# Mutational analysis of a minibinder against a bacterial LmbE-like protein

The target was an LmbE-like protein from bacteria. Its binding site comprised a β-strand, the helices on either side of it and the adjoining loops, a surface that mixed charged side chains with aromatic and aliphatic patches.

Target sequence: MLPLALPSGPLRLLCLGAHCDDIEIGCGGTVLRLLEANPGAEVTWVVFTGSTTRRDEAAAAAEIFLARAGERRMEFNSYRESFLPQAWGAVKEDFERIKRLARPTLVLTHCRHDDHQDHRLLAELSWNTFRDHLILEYEIPKYEGDLGNPNLFVPLDRDHAEAKITNLMRCFASQRARAWFDPETFRGLMRLRGVGCNAPSGMAEAFTVRKMVV

Starting minibinder, 93 residues: SEEIKKIIKEIEDEIFLVRVALSMLRRQIENDGEVPSGKYTVIYSSNDDDDDDNNIKEETFEIDDDQAEKDLRELRRELIRLRALLEELKEML

The predicted pose of the binder on its target:
């Protein structure tokens, strides 16, 4: 399959997650690949909810995933989980501030068809805020079964795929009791998406792109 | 009082920022520079419903190989002081 190249110039990556672990689950391998390929990249990593324990875990994970970034901006907000839509105005103001600070060339955010209301709000605000930007909408595996049909694939080498899994399990100890929070869940999704793009390693992460200009 | 509760929250936010900095320094020292030297900006936002504006705290940390062990000791002392103050304030509620 013929790959598309990112626009020339420095990478300014914006990663948005509603909850602690969302970014790592959805696009952690892509972040690792992008930072290895783009020395000096700027990253802004924003998580909108989380208890004190969850935020400690998210901060530790972000430090690991962003280790190869040139510049790192890590933002942790304290919005109430499941109630982001109730805080729409404040979250929108945060999006406008983040746009000015990060000036992203690439945005990684939730999928608009995600069944979780917090994820959909971030997808909506990402679409409405970043108009001159490439937006990739990542997927989260969950009980509701809303993965859909992504149209953009990022092949991962095996090292990035395994680093994603290892660091998810290591950093988010509070989530290990959940049956779906398991190495096989994460490996399984990456393996299925690898089939979807004939990935050389057999592993990929997948995204929805609503609009792209070449 | 509501004033004491506000101070408690500010100290809790500062404790979080100090713990992030400690985590970075420990990994640099103990894991052969796993966290590279350089500037790190951490932003913490408090979303208090009774404010018109969100309370945003931003800290920029400089991770420097030559100062890492000194900075680690200083932050550990600061963490101990903040936790002691937090405990004292919570007893006043």
């Amino acid at each position: 399959m013929l790959p598309l190249a990112l626009p020339s110039g420095p990478l300014r990556l914006l990663c948005l997650g509603a909850h602690c672990d969302d970014i790592e689950i959805g696009c952690g391998g892509t972040v690792l690949r992008l930072l290895e390929a783009n020395p000096g990249a700027e990253v802004t990593w924003v998580v909108f909810t989380g208890s004190t324990t969850r935020r400690d875990e998210a901060a530790a994970a972000a430090e690991i995933f962003l280790a190869r970034a040139g510049e790192r901006r890590m933002e942790f907000n304290s919005y109430r989980e499941s109630f982001l839509p109730q805080a729409w105005g404040a979250v929108k103001e945060d999006f406008e501030r983040i746009k000015r600070l990060a000036r992203p060339t690439l945005v990684l955010t939730h999928c608009r068809h995600d069944d979780h209301q917090d994820h959909r709000l971030l997808a909506e605000l990402s679409w409405n805020t970043f108009r001159d930007h490439l937006i990739l909408e990542y997927e989260i595996p969950k009980y509701e079964g809303d993965l859909g049909n992504p149209n953009l694939f990022v092949p991962l080498d095996r090292d990035h795929a395994e680093a994603k899994i290892t660091n998810l399990m290591r950093c988010f100890a509070s989530q290990r009791a959940r049956a779906w929070f398991d190495p096989e869940t994460f490996r399984g999704l990456m393996r299925l998406r690898g089939v979807g793009c004939n990935a050389p390693s057999g592993m990929a992460e997948a995204f929805t792109v609503r609009k792209m200009v070449v | 009082s509501e004033e004491i509760k506000k101070i408690i929250k500010e100290i809790e936010d500062e404790i979080f920022l100090v713990r992030v900095a400690l985590s970075m320094l420990r990994r640099q020292i103990e894991n052969d520079g796993e966290v590279p030297s350089g500037k790190y900006t951490v932003i913490y936002s408090s979303n208090d419903d009774d404010d018109d504006d969100n309370n945003i705290k931003e800290e920029t940390f400089e991770i420097d190989d030559d100062q890492a062990e000194k900075d680690l000791r200083e932050l550990r002392r600061e963490l101990i002081r903040l936790r002691a103050l937090l405990e004292e304030l919570k007893e006043m509620l």

All structures and effects reported here were predictions from a structural model, plausible but not verified by experiment.

In the starting design, binder strand 1 paired with the target strand, with Thr41, Ile43 and Ser45 forming backbone hydrogen bonds along target Arg72, Met74, Phe76 and Ser78. Binder helix 1 lay against the target helix bearing Arg55, Asp56 and Glu63. Each new design was made by mutating the best design so far and was compared with it.

## Helix 1, strand 1 and the connecting loop

The binder was modified through p.Arg27Asn/p.Ser45Leu, and its predicted affinity fell. Binder Arg27 had formed a salt bridge with target Glu63 and rested against Ile64, while binder Ser45 had hydrogen-bonded to target Asn77. Asparagine lacks the charge and leucine the hydroxyl, so either loss may have mattered. The mutant could not be placed reliably on the target, leaving its contacts unknown.

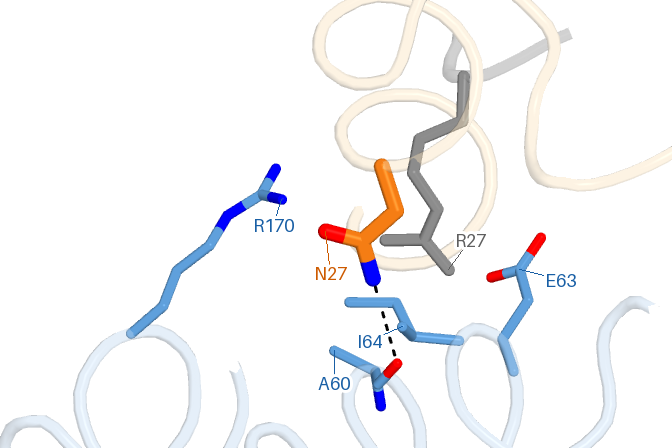
The p.Arg27Asn site, with the old side chain in gray, the new one in orange and target Ala60, Glu63, Ile64 and Arg170 in blue. Each close-up shows one of several predicted models, with close polar atoms joined by dashes; the discussion ignores those that don't recur across predictions.

The mutations p.Val42Ala/p.Ser46Lys likely disfavored complex formation. Binder Val42 had packed against target Phe76, whereas binder Ser46 had only grazed target Ser78. No dependable binding geometry emerged, but alanine may have covered the aromatic ring less well, or the long lysine may have fitted poorly.

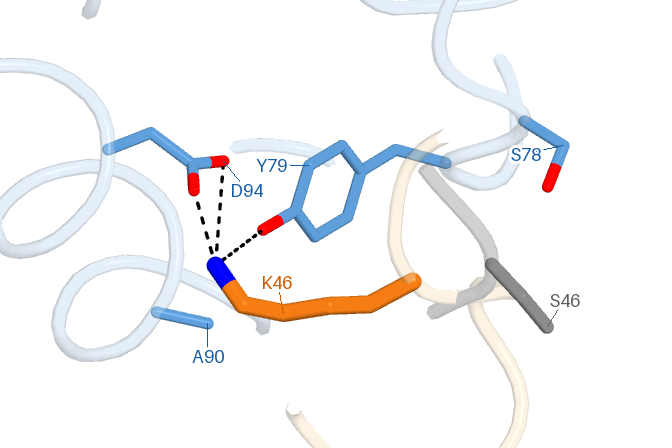
Binder p.Ser46Lys with target Ser78, Tyr79, Ala90 and Asp94.

Against the target, the p.Glu34Trp design was predicted to perform worse than the starting design. Binder Glu34, in the loop, had lightly touched target Ala67 and Arg170. The mutant's placement was uncertain; a bulky indole may have been a poor substitute for a carboxylate near an arginine.

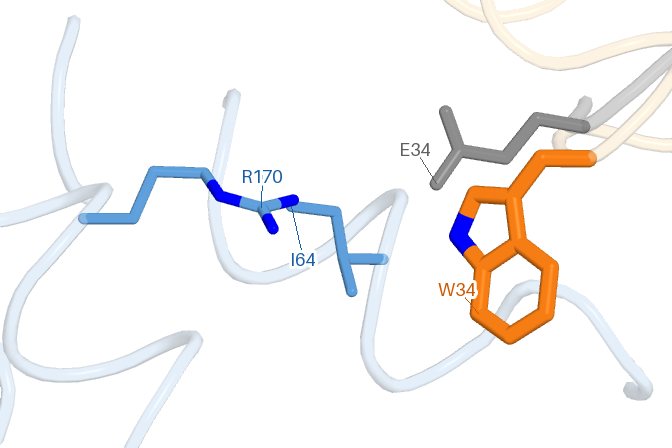
Binder p.Glu34Trp with target Ile64 and Arg170.

The net result of p.Met24Leu/p.Arg27His was poorer predicted binding. Both original helix residues had leaned on target Glu63. Branched leucine is less adaptable than methionine, and a mostly neutral histidine would be unlikely to keep the salt bridge, although the modelled complex was too uncertain to confirm either explanation.

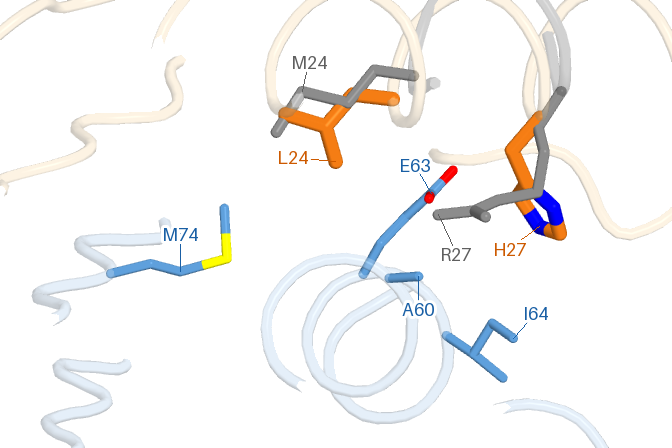
Binder p.Met24Leu/p.Arg27His with target Ala60, Glu63, Ile64 and Met74.

With p.Pro36Asp/p.Tyr44Trp in the binder, computed binding worsened. Binder Pro36 had contacted target Ala67, and binder Tyr44 had lain against target Arg55 and Phe76, hydrogen-bonding to the arginine. The new contacts could not be assigned. Possible causes were a charge beside the alanine and a larger ring lacking the tyrosine hydroxyl.

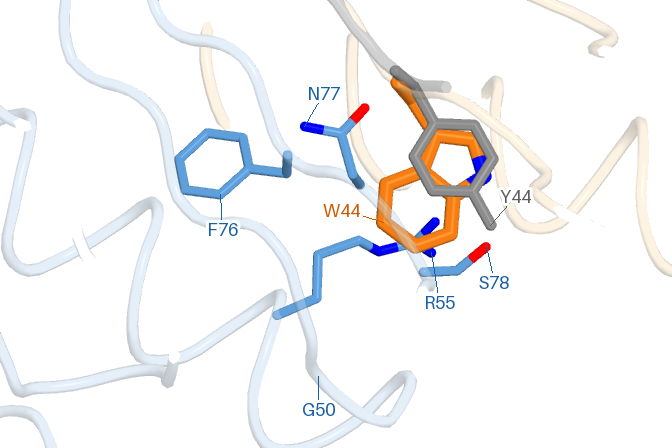
Binder p.Tyr44Trp with target Gly50, Arg55, Phe76, Asn77 and Ser78.

Introducing p.Phe16Ile/p.Asn47Gly lowered the expected affinity. Binder Phe16 had nestled among target Arg55, Ala59 and Phe76, and binder Asn47 had hydrogen-bonded to target Ser78 and Tyr79. No trustworthy arrangement was obtained. Isoleucine may have underfilled the patch, while glycine removed the amide and perhaps loosened the strand.

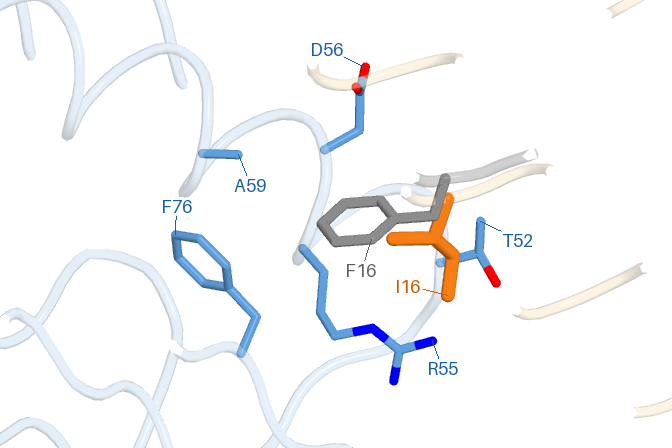
Binder p.Phe16Ile with target Thr52, Arg55, Asp56, Ala59 and Phe76.

The pair p.Arg19Asn/p.Val20Tyr was predicted to disfavor complex formation. Binder Arg19 had made a salt bridge with target Asp56, and binder Val20 had just reached target Ala59 and Glu63. Loss of the charge pair or crowding between the helices could have been responsible, but the mutant's orientation was unresolved.

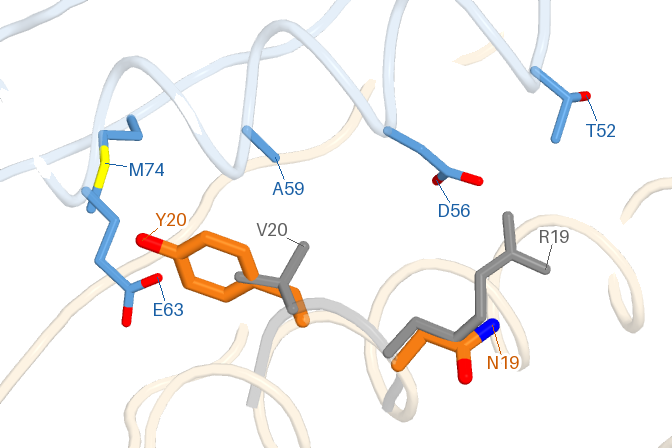
Binder p.Arg19Asn/p.Val20Tyr with target Thr52, Asp56, Ala59, Glu63 and Met74.

In the model, the p.Phe16Asn/p.Tyr40Glu design performed worse than the starting design, which remained the best so far. Smaller polar groups replaced the binder rings that had covered target Phe76 and Arg72, respectively. This probably sacrificed packing, though no credible complex was available for inspection.

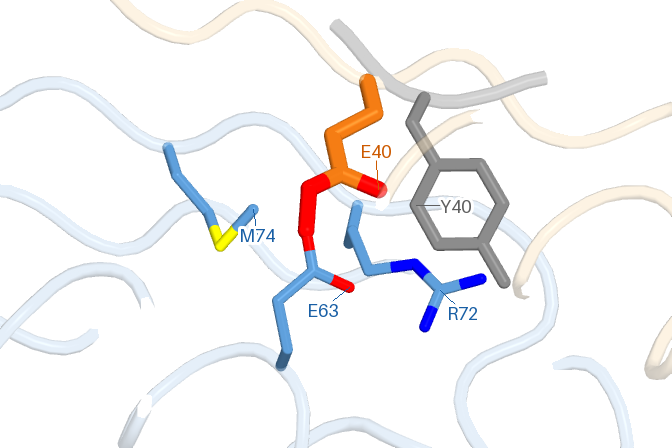
Binder p.Tyr40Glu with target Glu63, Arg72 and Met74.

## The flanks of the paired strands

The net result of p.Asn47Lys/p.Ile56Arg was improved predicted binding, and both mutations were carried forward. Binder Lys47 gave up the asparagine's side-chain hydrogen bonds but kept the backbone bond to target Ser78, lay along Asn77 to Tyr79 and formed a salt bridge with Asp94. Binder Arg56 still packed against target Arg97, despite their like charges, and paired with target Glu75. The new salt bridges plausibly outweighed the losses, which included the hydrogen bond from binder Ser45 to target Asn77.

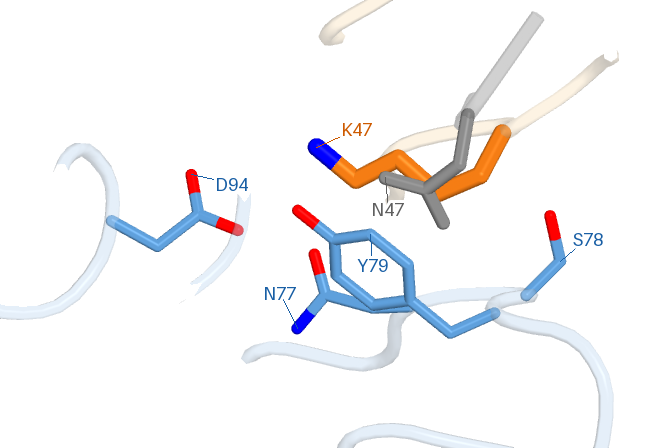
Binder p.Asn47Lys with target Asn77, Ser78, Tyr79 and Asp94.

With p.Met24Asn/p.Glu34Ala, computed binding worsened greatly. In the best design so far, binder Met24 rested on target Glu63, and binder Glu34 now contacted target Ile64 and formed a salt bridge with Arg170. The mutant had no well-defined position on the target. Shortening both side chains may have deprived this flank of nonpolar packing and charge pairing together.

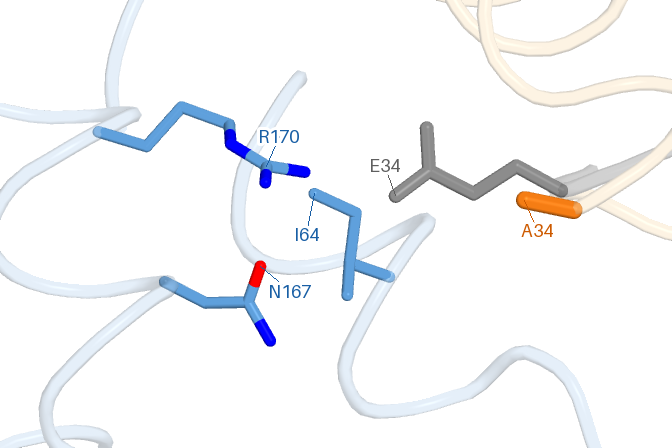
Binder p.Glu34Ala with target Ile64, Asn167 and Arg170.

When the binder was modified through p.Lys47Tyr/p.Asn54Ile, its predicted affinity held about steady, and the pair was not retained. Binder Tyr47 traded the salt bridge with target Asp94 for packing against Tyr79, Ala87 and Ala90, and binder Ser45 regained its hydrogen bond to target Asn77. Binder Ile54 only brushed the target, where Asn54 had by then had no stable contact. The gains and losses apparently balanced.

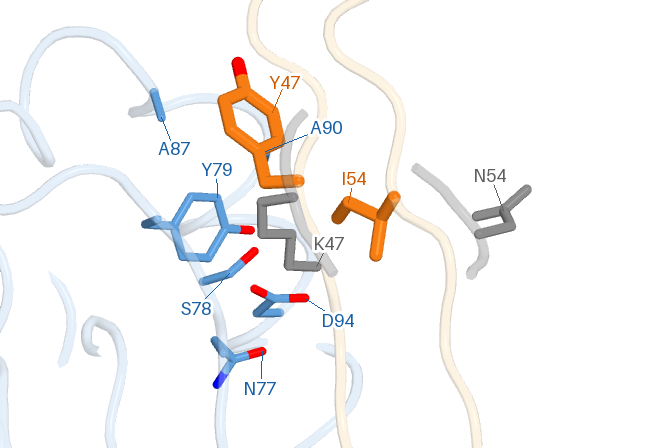
Binder p.Lys47Tyr/p.Asn54Ile with target residues including Tyr79, Ala87, Ala90 and Asp94.

The mutations p.Lys47Tyr/p.Asp49Glu likely favored complex formation and were both kept. Binder Tyr47 again covered target Tyr79, Ala87 and Ala90. Binder Glu49, one methylene longer than the previously unengaged aspartate, reached target Arg80 to form a salt bridge, and binder Asn54 hydrogen-bonded to target Tyr79. Because the preceding design shared Tyr47, the advantage could have come from adding Glu49, preserving Asn54, or both.

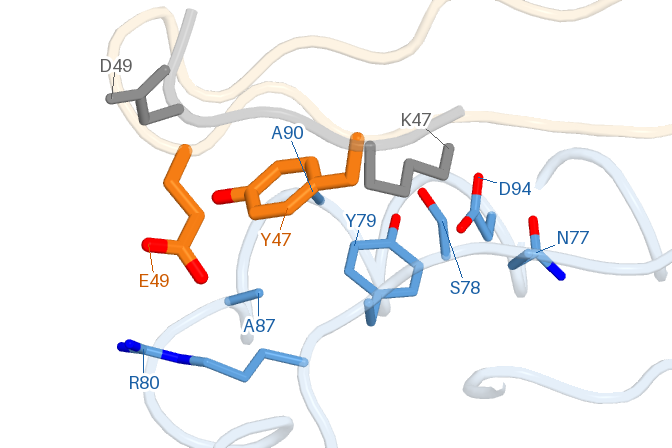
Binder p.Lys47Tyr/p.Asp49Glu with target residues including Tyr79, Arg80, Ala87, Ala90 and Asp94.

The p.Arg27Phe/p.Pro36Lys design was predicted to perform worse than the best design so far. Binder Phe27 touched target Glu63 without the arginine's salt bridge or its contact with Ile64. Binder Lys36 packed against target Arg68 instead of Ala67, and its backbone bonded to Arg72. Binder Met24 and Tyr44 gained contacts, but binder Glu34 lost target Ile64 and Arg170, and the lost charge pairs may have dominated.

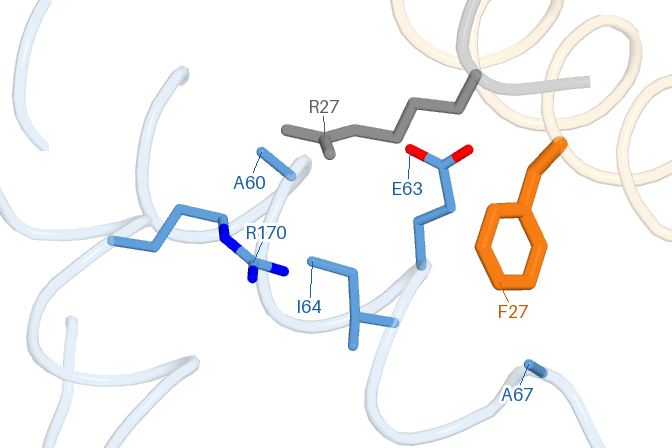
Binder p.Arg27Phe with target Ala60, Glu63, Ile64, Ala67 and Arg170.

Overall, p.Ser45His/p.Tyr47Asn gave poorer modelled binding. Binder His45 preserved the strand pairing and added a hydrogen bond to target Asn77. Binder Asn47 bonded to target Ser78 but left Ala87 and Ala90 uncovered. Binder Glu34 and Glu49 also lost their salt bridges, although binder Asp13 gained one with target Arg55. The added polar contacts seemingly failed to compensate for these losses.

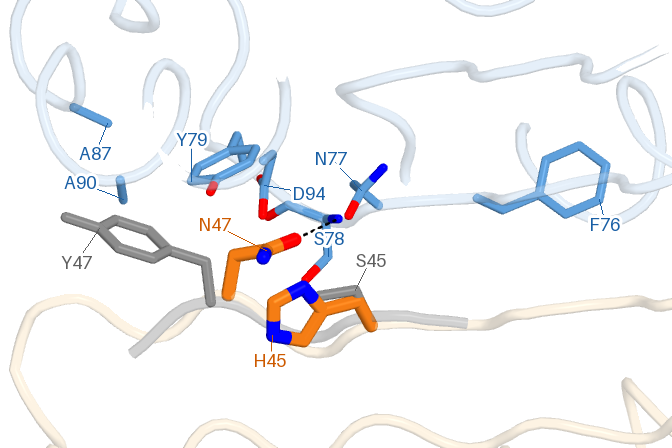
Binder p.Ser45His/p.Tyr47Asn with target residues including Asn77, Ser78, Tyr79, Ala87 and Ala90.

## Along strand 1 and the segment preceding it

With p.Tyr40Leu in the binder, computed binding improved greatly, and the mutation was retained. Binder Tyr40 had hydrogen-bonded to target Arg72 and packed against both it and Met74, whereas Leu40 contacted only Met74. Binder Val20, Met24 and Pro36 gained packing against target Glu63, Arg72 and Arg68, respectively. The smaller hydrophobic side chain may have let the helix and loop settle closer, outweighing the loss of salt bridges from binder Arg27 and Glu34.

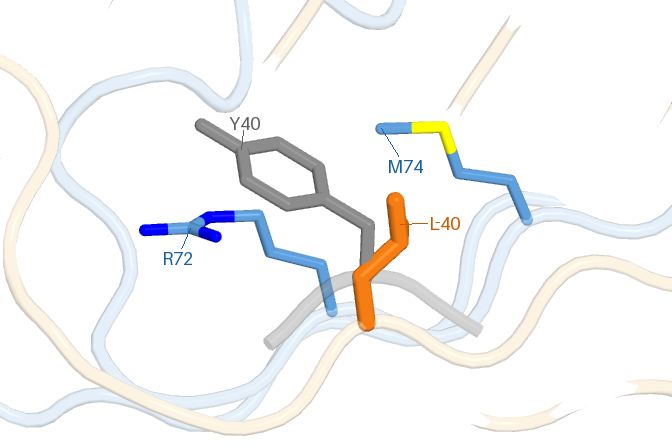
Binder p.Tyr40Leu with target Arg72 and Met74.

Modification through p.Glu30Arg/p.Pro36Ala raised the predicted affinity, and both mutations were carried forward. Binder Ala36 kept the proline's contacts with target Arg68 and Arg72 and added a backbone hydrogen bond with Ala67, possibly through the amide hydrogen that proline lacks. Binder Glu34 formed a salt bridge with target Arg68, and binder Leu40 reached target Arg72. Binder position 30 made no persistent contact before or after, but an indirect contribution could not be excluded.

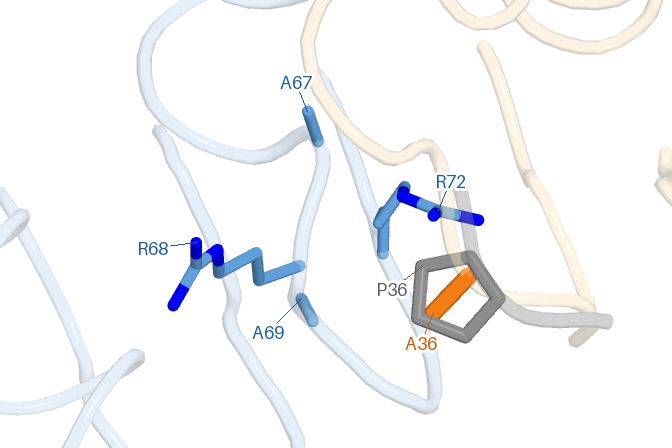
Binder p.Pro36Ala with target Ala67, Arg68, Ala69 and Arg72.

The mutation p.Ser46Asp likely left complex formation essentially unaffected and was not kept. Binder Asp46 hydrogen-bonded to target Ser78, which the serine had scarcely contacted. Binder Ser45 lost a backbone hydrogen bond to the same residue, suggesting an even exchange.

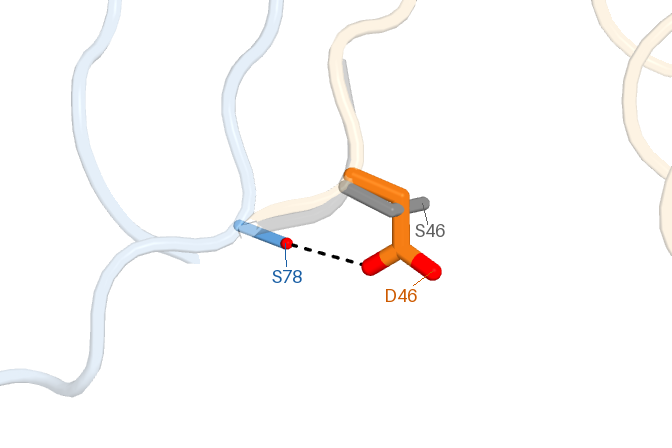
Binder p.Ser46Asp with target Ser78.

## The interface as a whole

The best design overall carried p.Glu30Arg/p.Pro36Ala/p.Tyr40Leu/p.Asn47Tyr/p.Asp49Glu/p.Ile56Arg. It was predicted to bind far better than the starting design, and its interface was modelled with confidence.

Final sequence: SEEIKKIIKEIEDEIFLVRVALSMLRRQIRNDGEVASGKLTVIYSSYDEDDDDNNRKEETFEIDDDQAEKDLRELRRELIRLRALLEELKEML

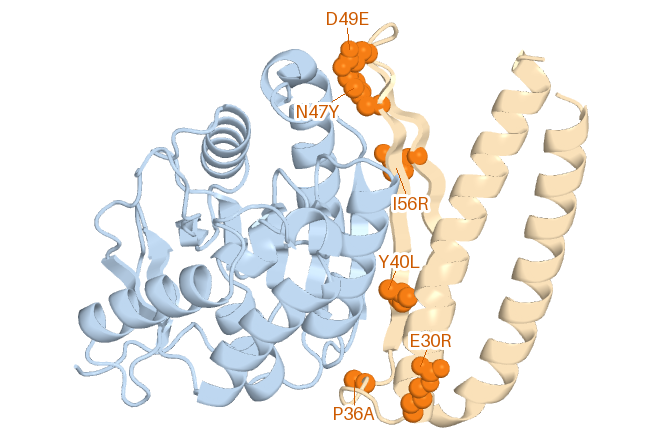
The whole final complex, with the target in pale blue, the binder in pale orange and side chains differing from the start as orange spheres.

The predictions favored a binder that paired its backbone with the target strand through positions 39, 41, 43 and 45, and kept aromatic Phe16 and Tyr44 over target Arg55 and Phe76. The clearest preference, isolated by a single mutation, was for leucine over tyrosine at binder position 40, beside target Met74. Paired mutations gave less direct support to binder Ala36 against the target loop at Ala67, binder Tyr47 over target Tyr79, Ala87 and Ala90, and binder Glu49 opposite target Arg80. The roles of binder Arg30 and Arg56 remained unclear, since the former made no lasting contact and the latter no longer paired with target Glu75.

On binder helix 1, the predictions favored keeping Arg19 opposite target Asp56, Ser23 hydrogen-bonded to target Glu63, and the long Met24 and Arg27 against target Glu63 and Ile64. They argued against designs that replaced the binder's aromatic residues at 16 and 44, shortened the side chains at 19, 24, 27 or 42, or removed the carboxylate at 34, although most of these changes were tested only in pairs. Extra hydrogen bonds to target Asn77 or Ser78 did not reliably improve predicted binding.